User: The target is a SnoaL-like polyketide cyclase from Lentzea: MTAVAEPSLDVALAATYKKSISEHYKDLALKLQVALNTQDLSLVDGLIHDEFLDVTGPPGMFPDGPEGVRQHILWLNRRFKDAKWEVQQAVAEGTTVVLRVRFTGIETEEGQAAPVGTRFTYAQAHYFEGRDGLLVQHIGVRSEQDISQ

The starting design is a 68-residue minibinder: MRKMKDFEWSQKWNLNKGRSADVSYRDGKYYVTFSDDDGKLRVFKDFKELMEYLEENGYKVDLNNLLF

This is the structural model for those sequences.
Amino acid sequence: MTAVAEPSLDVALAATYKKSISEHYKDLALKLQVALNTQDLSLVDGLIHDEFLDVTGPPGMFPDGPEGVRQHILWLNRRFKDAKWEVQQAVAEGTTVVLRVRFTGIETEEGQAAPVGTRFTYAQAHYFEGRDGLLVQHIGVRSEQDISQ
Amino acid sequence: MRKMKDFEWSQKWNLNKGRSADVSYRDGKYYVTFSDDDGKLRVFKDFKELMEYLEENGYKVDLNNLLF
Repeated sequence: MTAVAEPSLDVALAATYKKSISEHYKDLALKLQVALNTQDLSLVDGLIHDEFLDVTGPPGMFPDGPEGVRQHILWLNRRFKDAKWEVQQAVAEGTTVVLRVRFTGIETEEGQAAPVGTRFTYAQAHYFEGRDGLLVQHIGVRSEQDISQ
Repeated sequence: MRKMKDFEWSQKWNLNKGRSADVSYRDGKYYVTFSDDDGKLRVFKDFKELMEYLEENGYKVDLNNLLF
């Protein structure tokens, strides 16, 4: 008797995701910020498309896809002590997400323009594109004004 | 002036001692002109080779140019 057949798990999950495509991708982008702030790299596999490309930075600095995102998170947190990405606003339309973020951190690397110990505060905007239910592209913009004291 | 039409990615890097580099990328290679190098175009086979050249020659890139 199949009278009790419910929608398959796949159908129920797809309906949940498709009810709010933009909300789905916004949630992924916000969860990526959690991974950044906590260095919880286990979150990346559920967020990042295998074809993920960060268009902002130099090609080849990090691998494409989830492995590149994991390496980037570690590099940022090694470079900047007490790094924090505080989401100020998150908006999404269709498959596009934009996060407005306040970044703060402390320089730890010798030989940079600012001495070790310098505190930075930057405004950032992070554009994400989604495809196939995962994040597939990132473009970052940062203010040129350094308001560190 | 218009290498951006022919390149997949381009950025100007601020370096130490008031120097700069115009860095462009196409087909897996980097094409770089340093401000203190009389306009000479240098070609690097990948990002690793470019960064090794910077280190070997006393260039320090401001990593804030590399952040998003």

How does it sit on the target?

Reply: Binder W9, W13, Y25 and Y30 on the strands, with F47 on the helix, gather around the target loop from G57 to M61. The binder's C-terminal tail reaches target helix residues such as W75 and L76, strand residues Q124 and R142, and the loop at Q112. All structures and binding changes here are computed, not measured. Each mutant is built on the reference, the best design so far, and only an improvement is carried forward.

User: Quick check on W13K: gain, loss, or wash?

Reply: A predicted loss. Binder W13, on the first strand, rests against target P58, and with lysine there is no reliable pose. Aromatic faces pack well on proline rings, and a flexible, charged chain is probably a poor substitute.

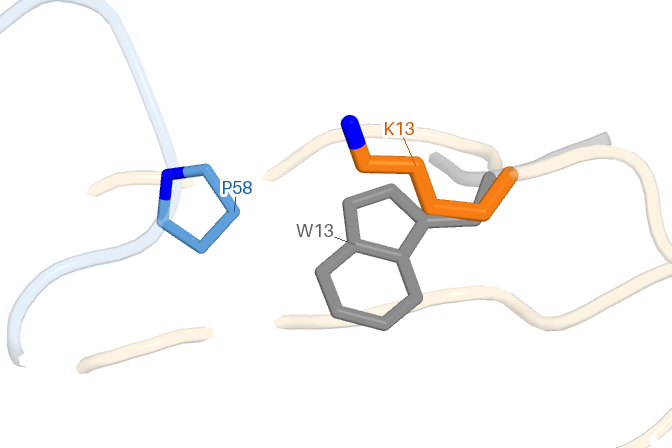
W13K beside target P58, with the old side chain gray, the new one orange and target residues blue. In every panel, a dashed line is a polar contact in that particular model; a bond that most other predictions lack is treated as absent in the text.

User: How does V43I compare with the reference in affinity?

Reply: The predictions match closely, so valine stays. Neither residue keeps a target contact from this spot on the fourth strand. Elsewhere, binder L67 trades target F80 for T56 and R142, with no evident net benefit.

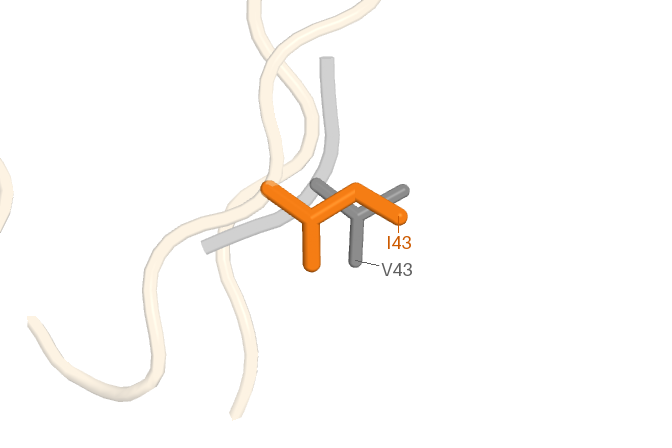
V43I, with no target residue near enough to draw.

User: Does F47S improve affinity?

Reply: No, predicted affinity drops sharply. From the binder's helix, F47 covers target P58, G60 and M61, while the mutant has no dependable pose. Small, polar serine presumably leaves that nonpolar patch uncovered.

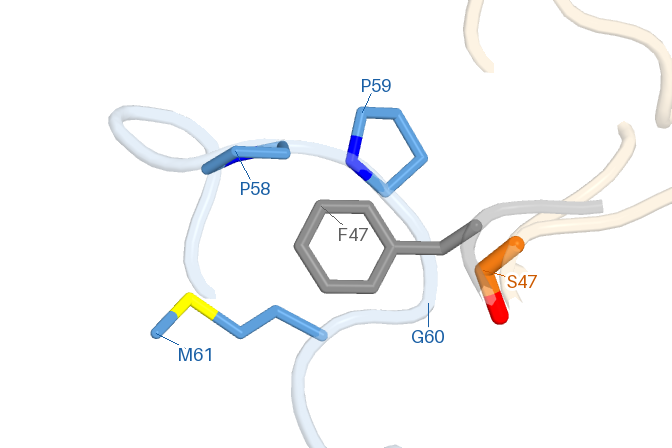
F47S laid onto the reference pose, with target P58, P59, G60 and M61.

User: Is D62Q a gain, a loss, or a wash?

Reply: A predicted gain, and it becomes the reference. In the binder's tail, D62 only leans on target A113, whereas glutamine hydrogen-bonds to the backbone of target G111 and A113. Its longer reach and ability to donate hydrogen bonds likely suit this loop. Binder K60 also gains a salt bridge to target E109, while binder L63 leaves target W75 and binder F68 trades target H72 and H138 for R142.

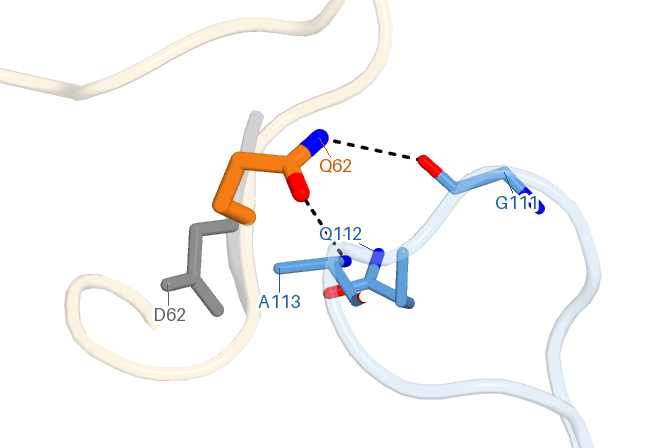
D62Q with target G111, Q112 and A113.

User: How does Y30W measure up?

Reply: About level in predicted affinity, so tyrosine stays. Binder Y30, on the third strand, touches target P59 and hydrogen-bonds to its backbone. Tryptophan gives up that bond but spans target P58 and P59, and binder M4 picks up target L53, V55 and P59. The added packing may offset the lost bond.

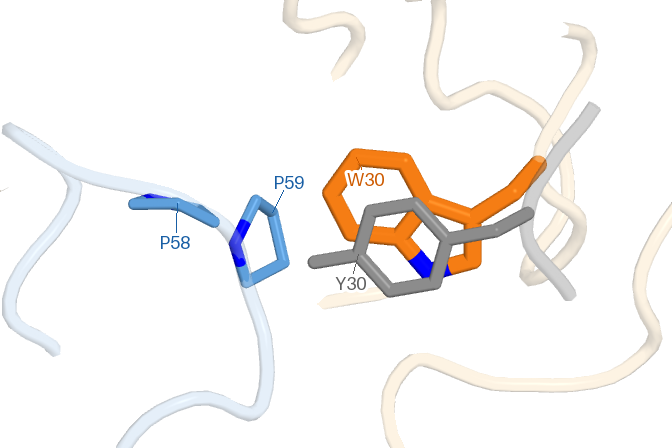
Y30W with target P58 and P59.

User: Does F68E strengthen binding?

Reply: No, computed affinity falls. The binder's last residue, F68, lies against target Q124 and R142. Glutamate instead meets target T56 and G140, and its backbone bonds to target H72. Although binder L67 gains target F103, a charged group seems a poor replacement for the ring.

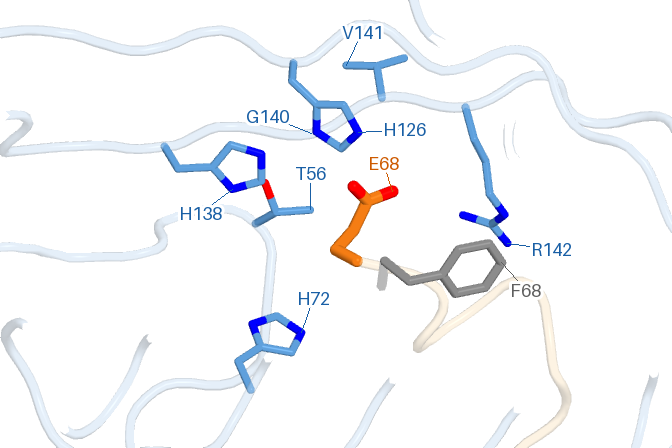
F68E with target T56, H72, H126, H138, G140, V141 and R142.

User: L66T: gain, loss, or wash?

Reply: A large predicted loss. In the reference, the binder's tail residue L66 sits against target W75, but threonine yields no trustworthy pose. It is probably too short and polar to maintain that hydrophobic contact.

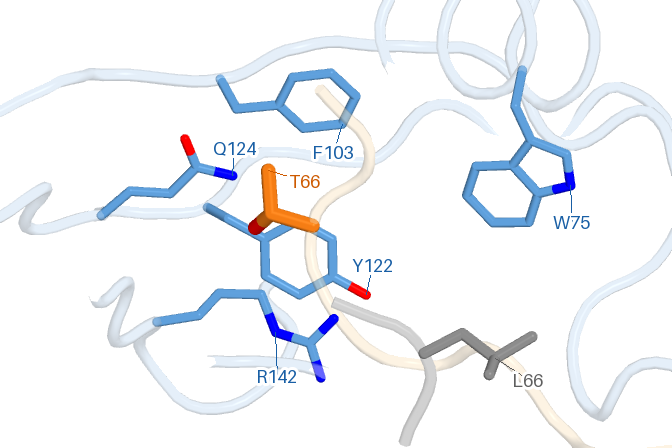
L66T laid onto the reference pose, with target W75, F103, Y122, Q124 and R142.

User: Where does Y25I stand against the reference?

Reply: It is predicted to fall short. Both side chains reach target P59 from the binder's second strand. Binder Y30 adds target P58, and binder F68 exchanges target R142 for D54 and H72. These contacts don't clearly explain the loss, though a flat ring may fit proline better.

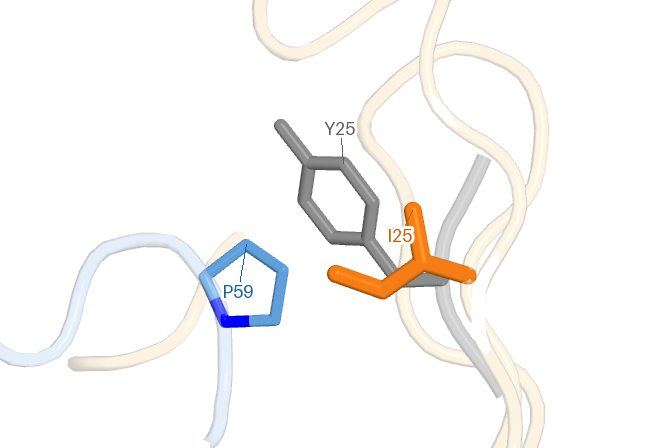
Y25I with target P59.

User: Does W9L raise affinity?

Reply: No, modelled affinity drops. Binder W9, on the first strand, lies along target G57, P58 and P59 and hydrogen-bonds to the backbone of T56 and G57. Leucine merely grazes P59. New contacts from binder M4 to target L53, and from binder L63's backbone to target R142, apparently cannot compensate.

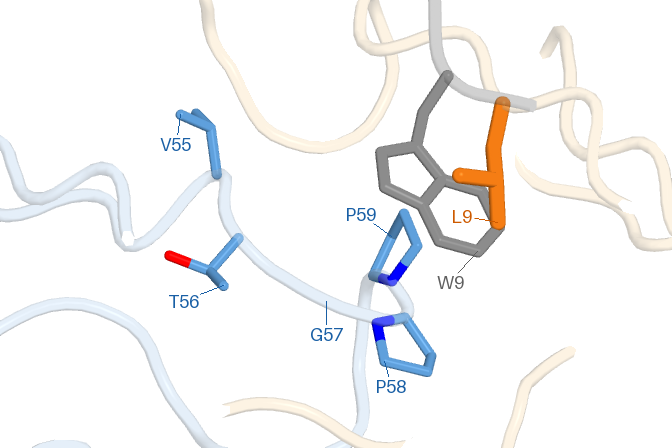
W9L with target V55, T56, G57, P58 and P59.

User: Gain, loss, or wash for Q62N?

Reply: A predicted loss. Asparagine bonds to target Q112 instead of the G111 and A113 backbone, and the pose shifts. Binder K60 loses target E109 and G111, and binder V61 loses its backbone bond to target Q112. With the same amide on a chain one carbon shorter, reach seems to matter.

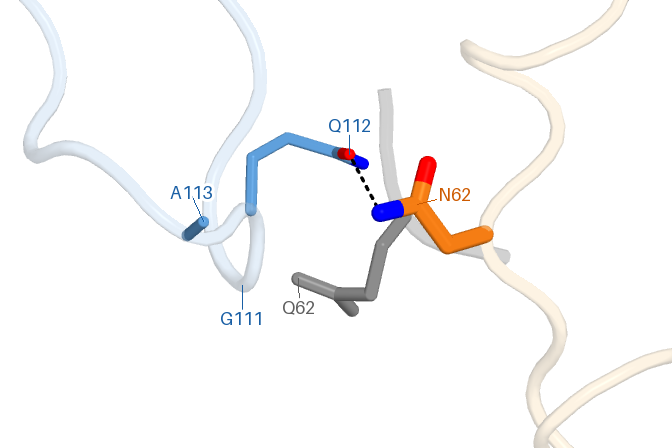
Q62N with target G111, Q112 and A113.

User: How does K60Y compare?

Reply: It trails the reference in predicted affinity. The binder's loop residue K60 forms a salt bridge with target E109 and rests on G111. Tyrosine only brushes G111, so the missing charge pair is the likely cost.

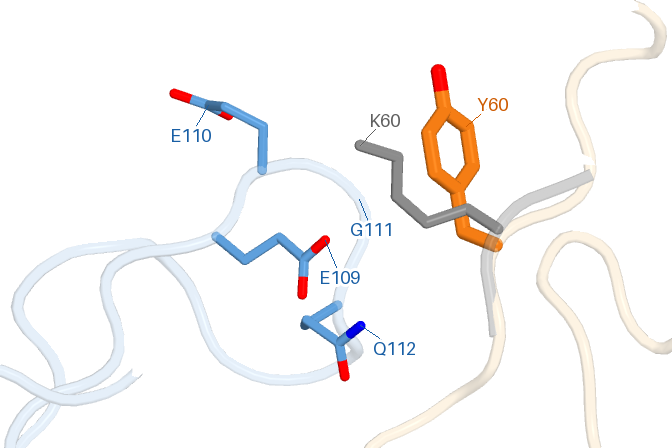
K60Y with target E109, E110, G111 and Q112.

User: Is affinity better with Y30T?

Reply: No, it is predicted to be far worse. Binder Y30 offers target P59 both packing and a hydrogen bond, while the mutant cannot be placed reliably. Threonine has a hydroxyl too, but probably lacks the reach and surface.

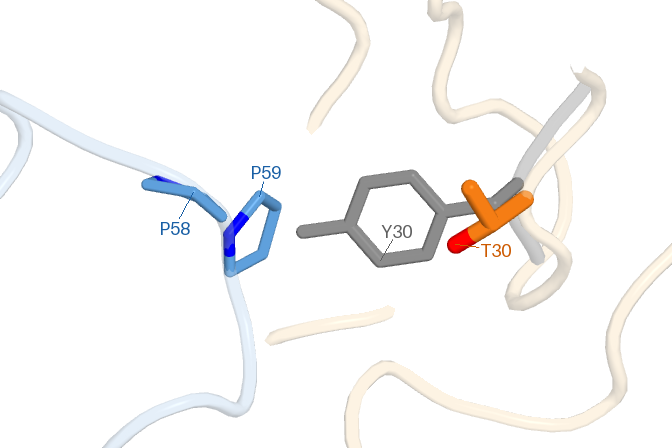
Y30T with target P58 and P59.

User: And Y30V: gain, loss, or wash?

Reply: A large predicted loss. Replacing the ring that meets target P59 again leaves no convincing pose, so hydrophobicity alone seems insufficient. Since tryptophan holds level without the hydrogen bond, a large aromatic ring looks like the main requirement.

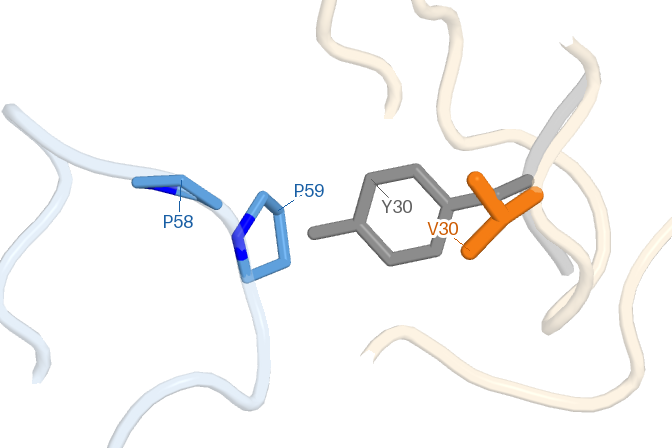
Y30V laid onto the reference pose, with target P58 and P59.

User: How does L63G fare against the reference?

Reply: It falls far short in the prediction. In the binder's tail, L63 nestles among target F80, F120 and Y122, with its backbone bonded to target Q112. Glycine gives no credible pose, plausibly because it empties that aromatic pocket and loosens the tail.

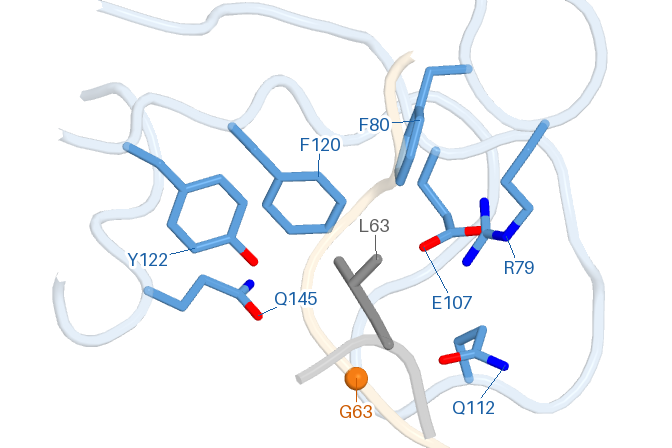
L63G laid onto the reference pose, with target residues including F80, Q112, F120 and Y122.

User: Does W9Y improve affinity?

Reply: Yes, predicted affinity improves, and W9Y joins D62Q in the reference. Unlike leucine, tyrosine preserves the packing along target G57, P58 and P59, though tryptophan's hydrogen bonds disappear. Binder M1 gains target E51 and binder M4 gains target L53 and P59, while binder F68 leaves target R142. The smaller ring may help the N-terminus settle, but the contacts don't establish the cause.

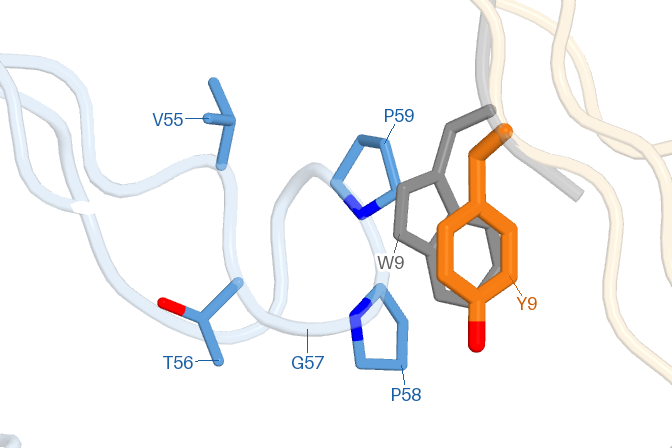
W9Y with target V55, T56, G57, P58 and P59.

User: Quick check on L66F: gain, loss, or wash?

Reply: A predicted gain, so it is carried forward too. In the current reference, binder L66 touches target P58, whereas phenylalanine reaches P58, M61 and W75. The larger ring appears to bridge the target's loop and helix. Binder L63 also gains packing against target W75, R79 and E109.

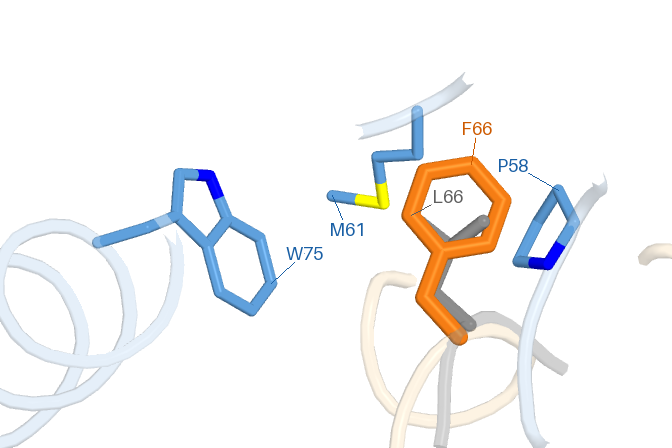
L66F with target P58, M61 and W75.

User: How does L67E compare with that reference?

Reply: Its predicted affinity is far lower. The binder's tail residue L67 only skims target W75, L76 and R142. Glutamate contacts target W75, R79 and F80 and forms salt bridges with R79 and R142. However, binder N64 loses its hydrogen bonds to target R79 and Y122, and binder L63 loses target W75. Those losses, plus the cost of partly burying a charge, may outweigh the salt bridges.

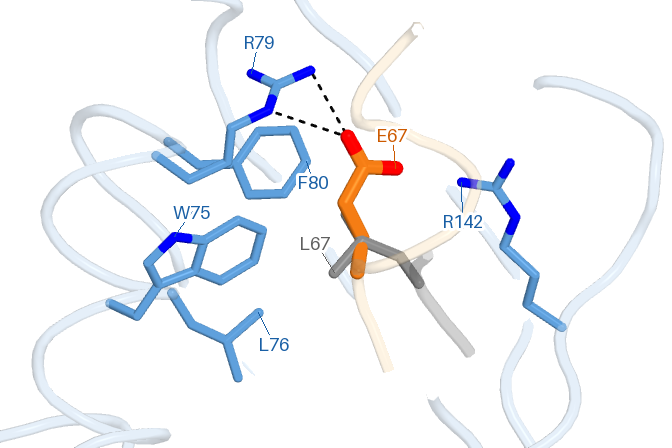
L67E with target W75, L76, R79, F80 and R142.

User: Which design is best overall?

Reply: The one carrying W9Y, D62Q and L66F, which is predicted to bind far better than the start, with a confidently modelled interface.

Its sequence is: MRKMKDFEYSQKWNLNKGRSADVSYRDGKYYVTFSDDDGKLRVFKDFKELMEYLEENGYKVQLNNFLF

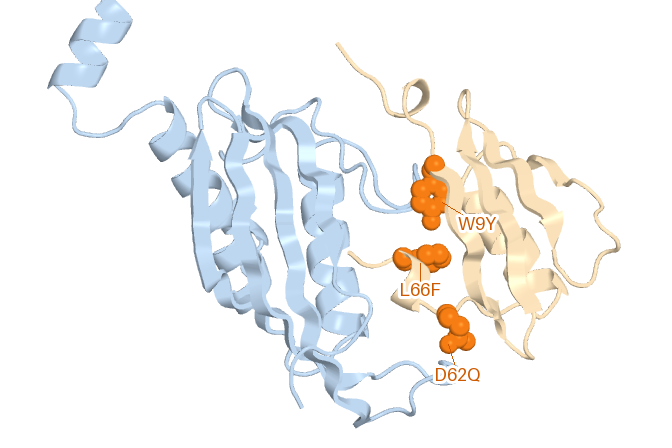
The whole final complex, with the target pale blue, the binder pale orange and side chains that differ from the start as orange spheres.

User: What does this target want from a binder?

Reply: The predictions favor aromatic rings around target P58 and P59, supplied by binder Y9, W13, Y25, F47 and either tyrosine or tryptophan at position 30. In the binder's tail, they favor hydrophobic bulk at L63, F66 and F68, near the target helix bearing W75 and L76.

The favored polar contacts are specific. Binder K60 supplies a positive charge for target E109, and binder Q62 an amide long enough to reach the backbone of target G111 and A113. Binder N64 bonds to target R79, Y122 and R142, though no mutant tests it directly.

The predictions argue against replacing the rings with smaller or nonaromatic side chains, shortening binder residue 62, stripping bulk from 63 or 66, and putting glutamate at 67 or 68, even where a salt bridge can form.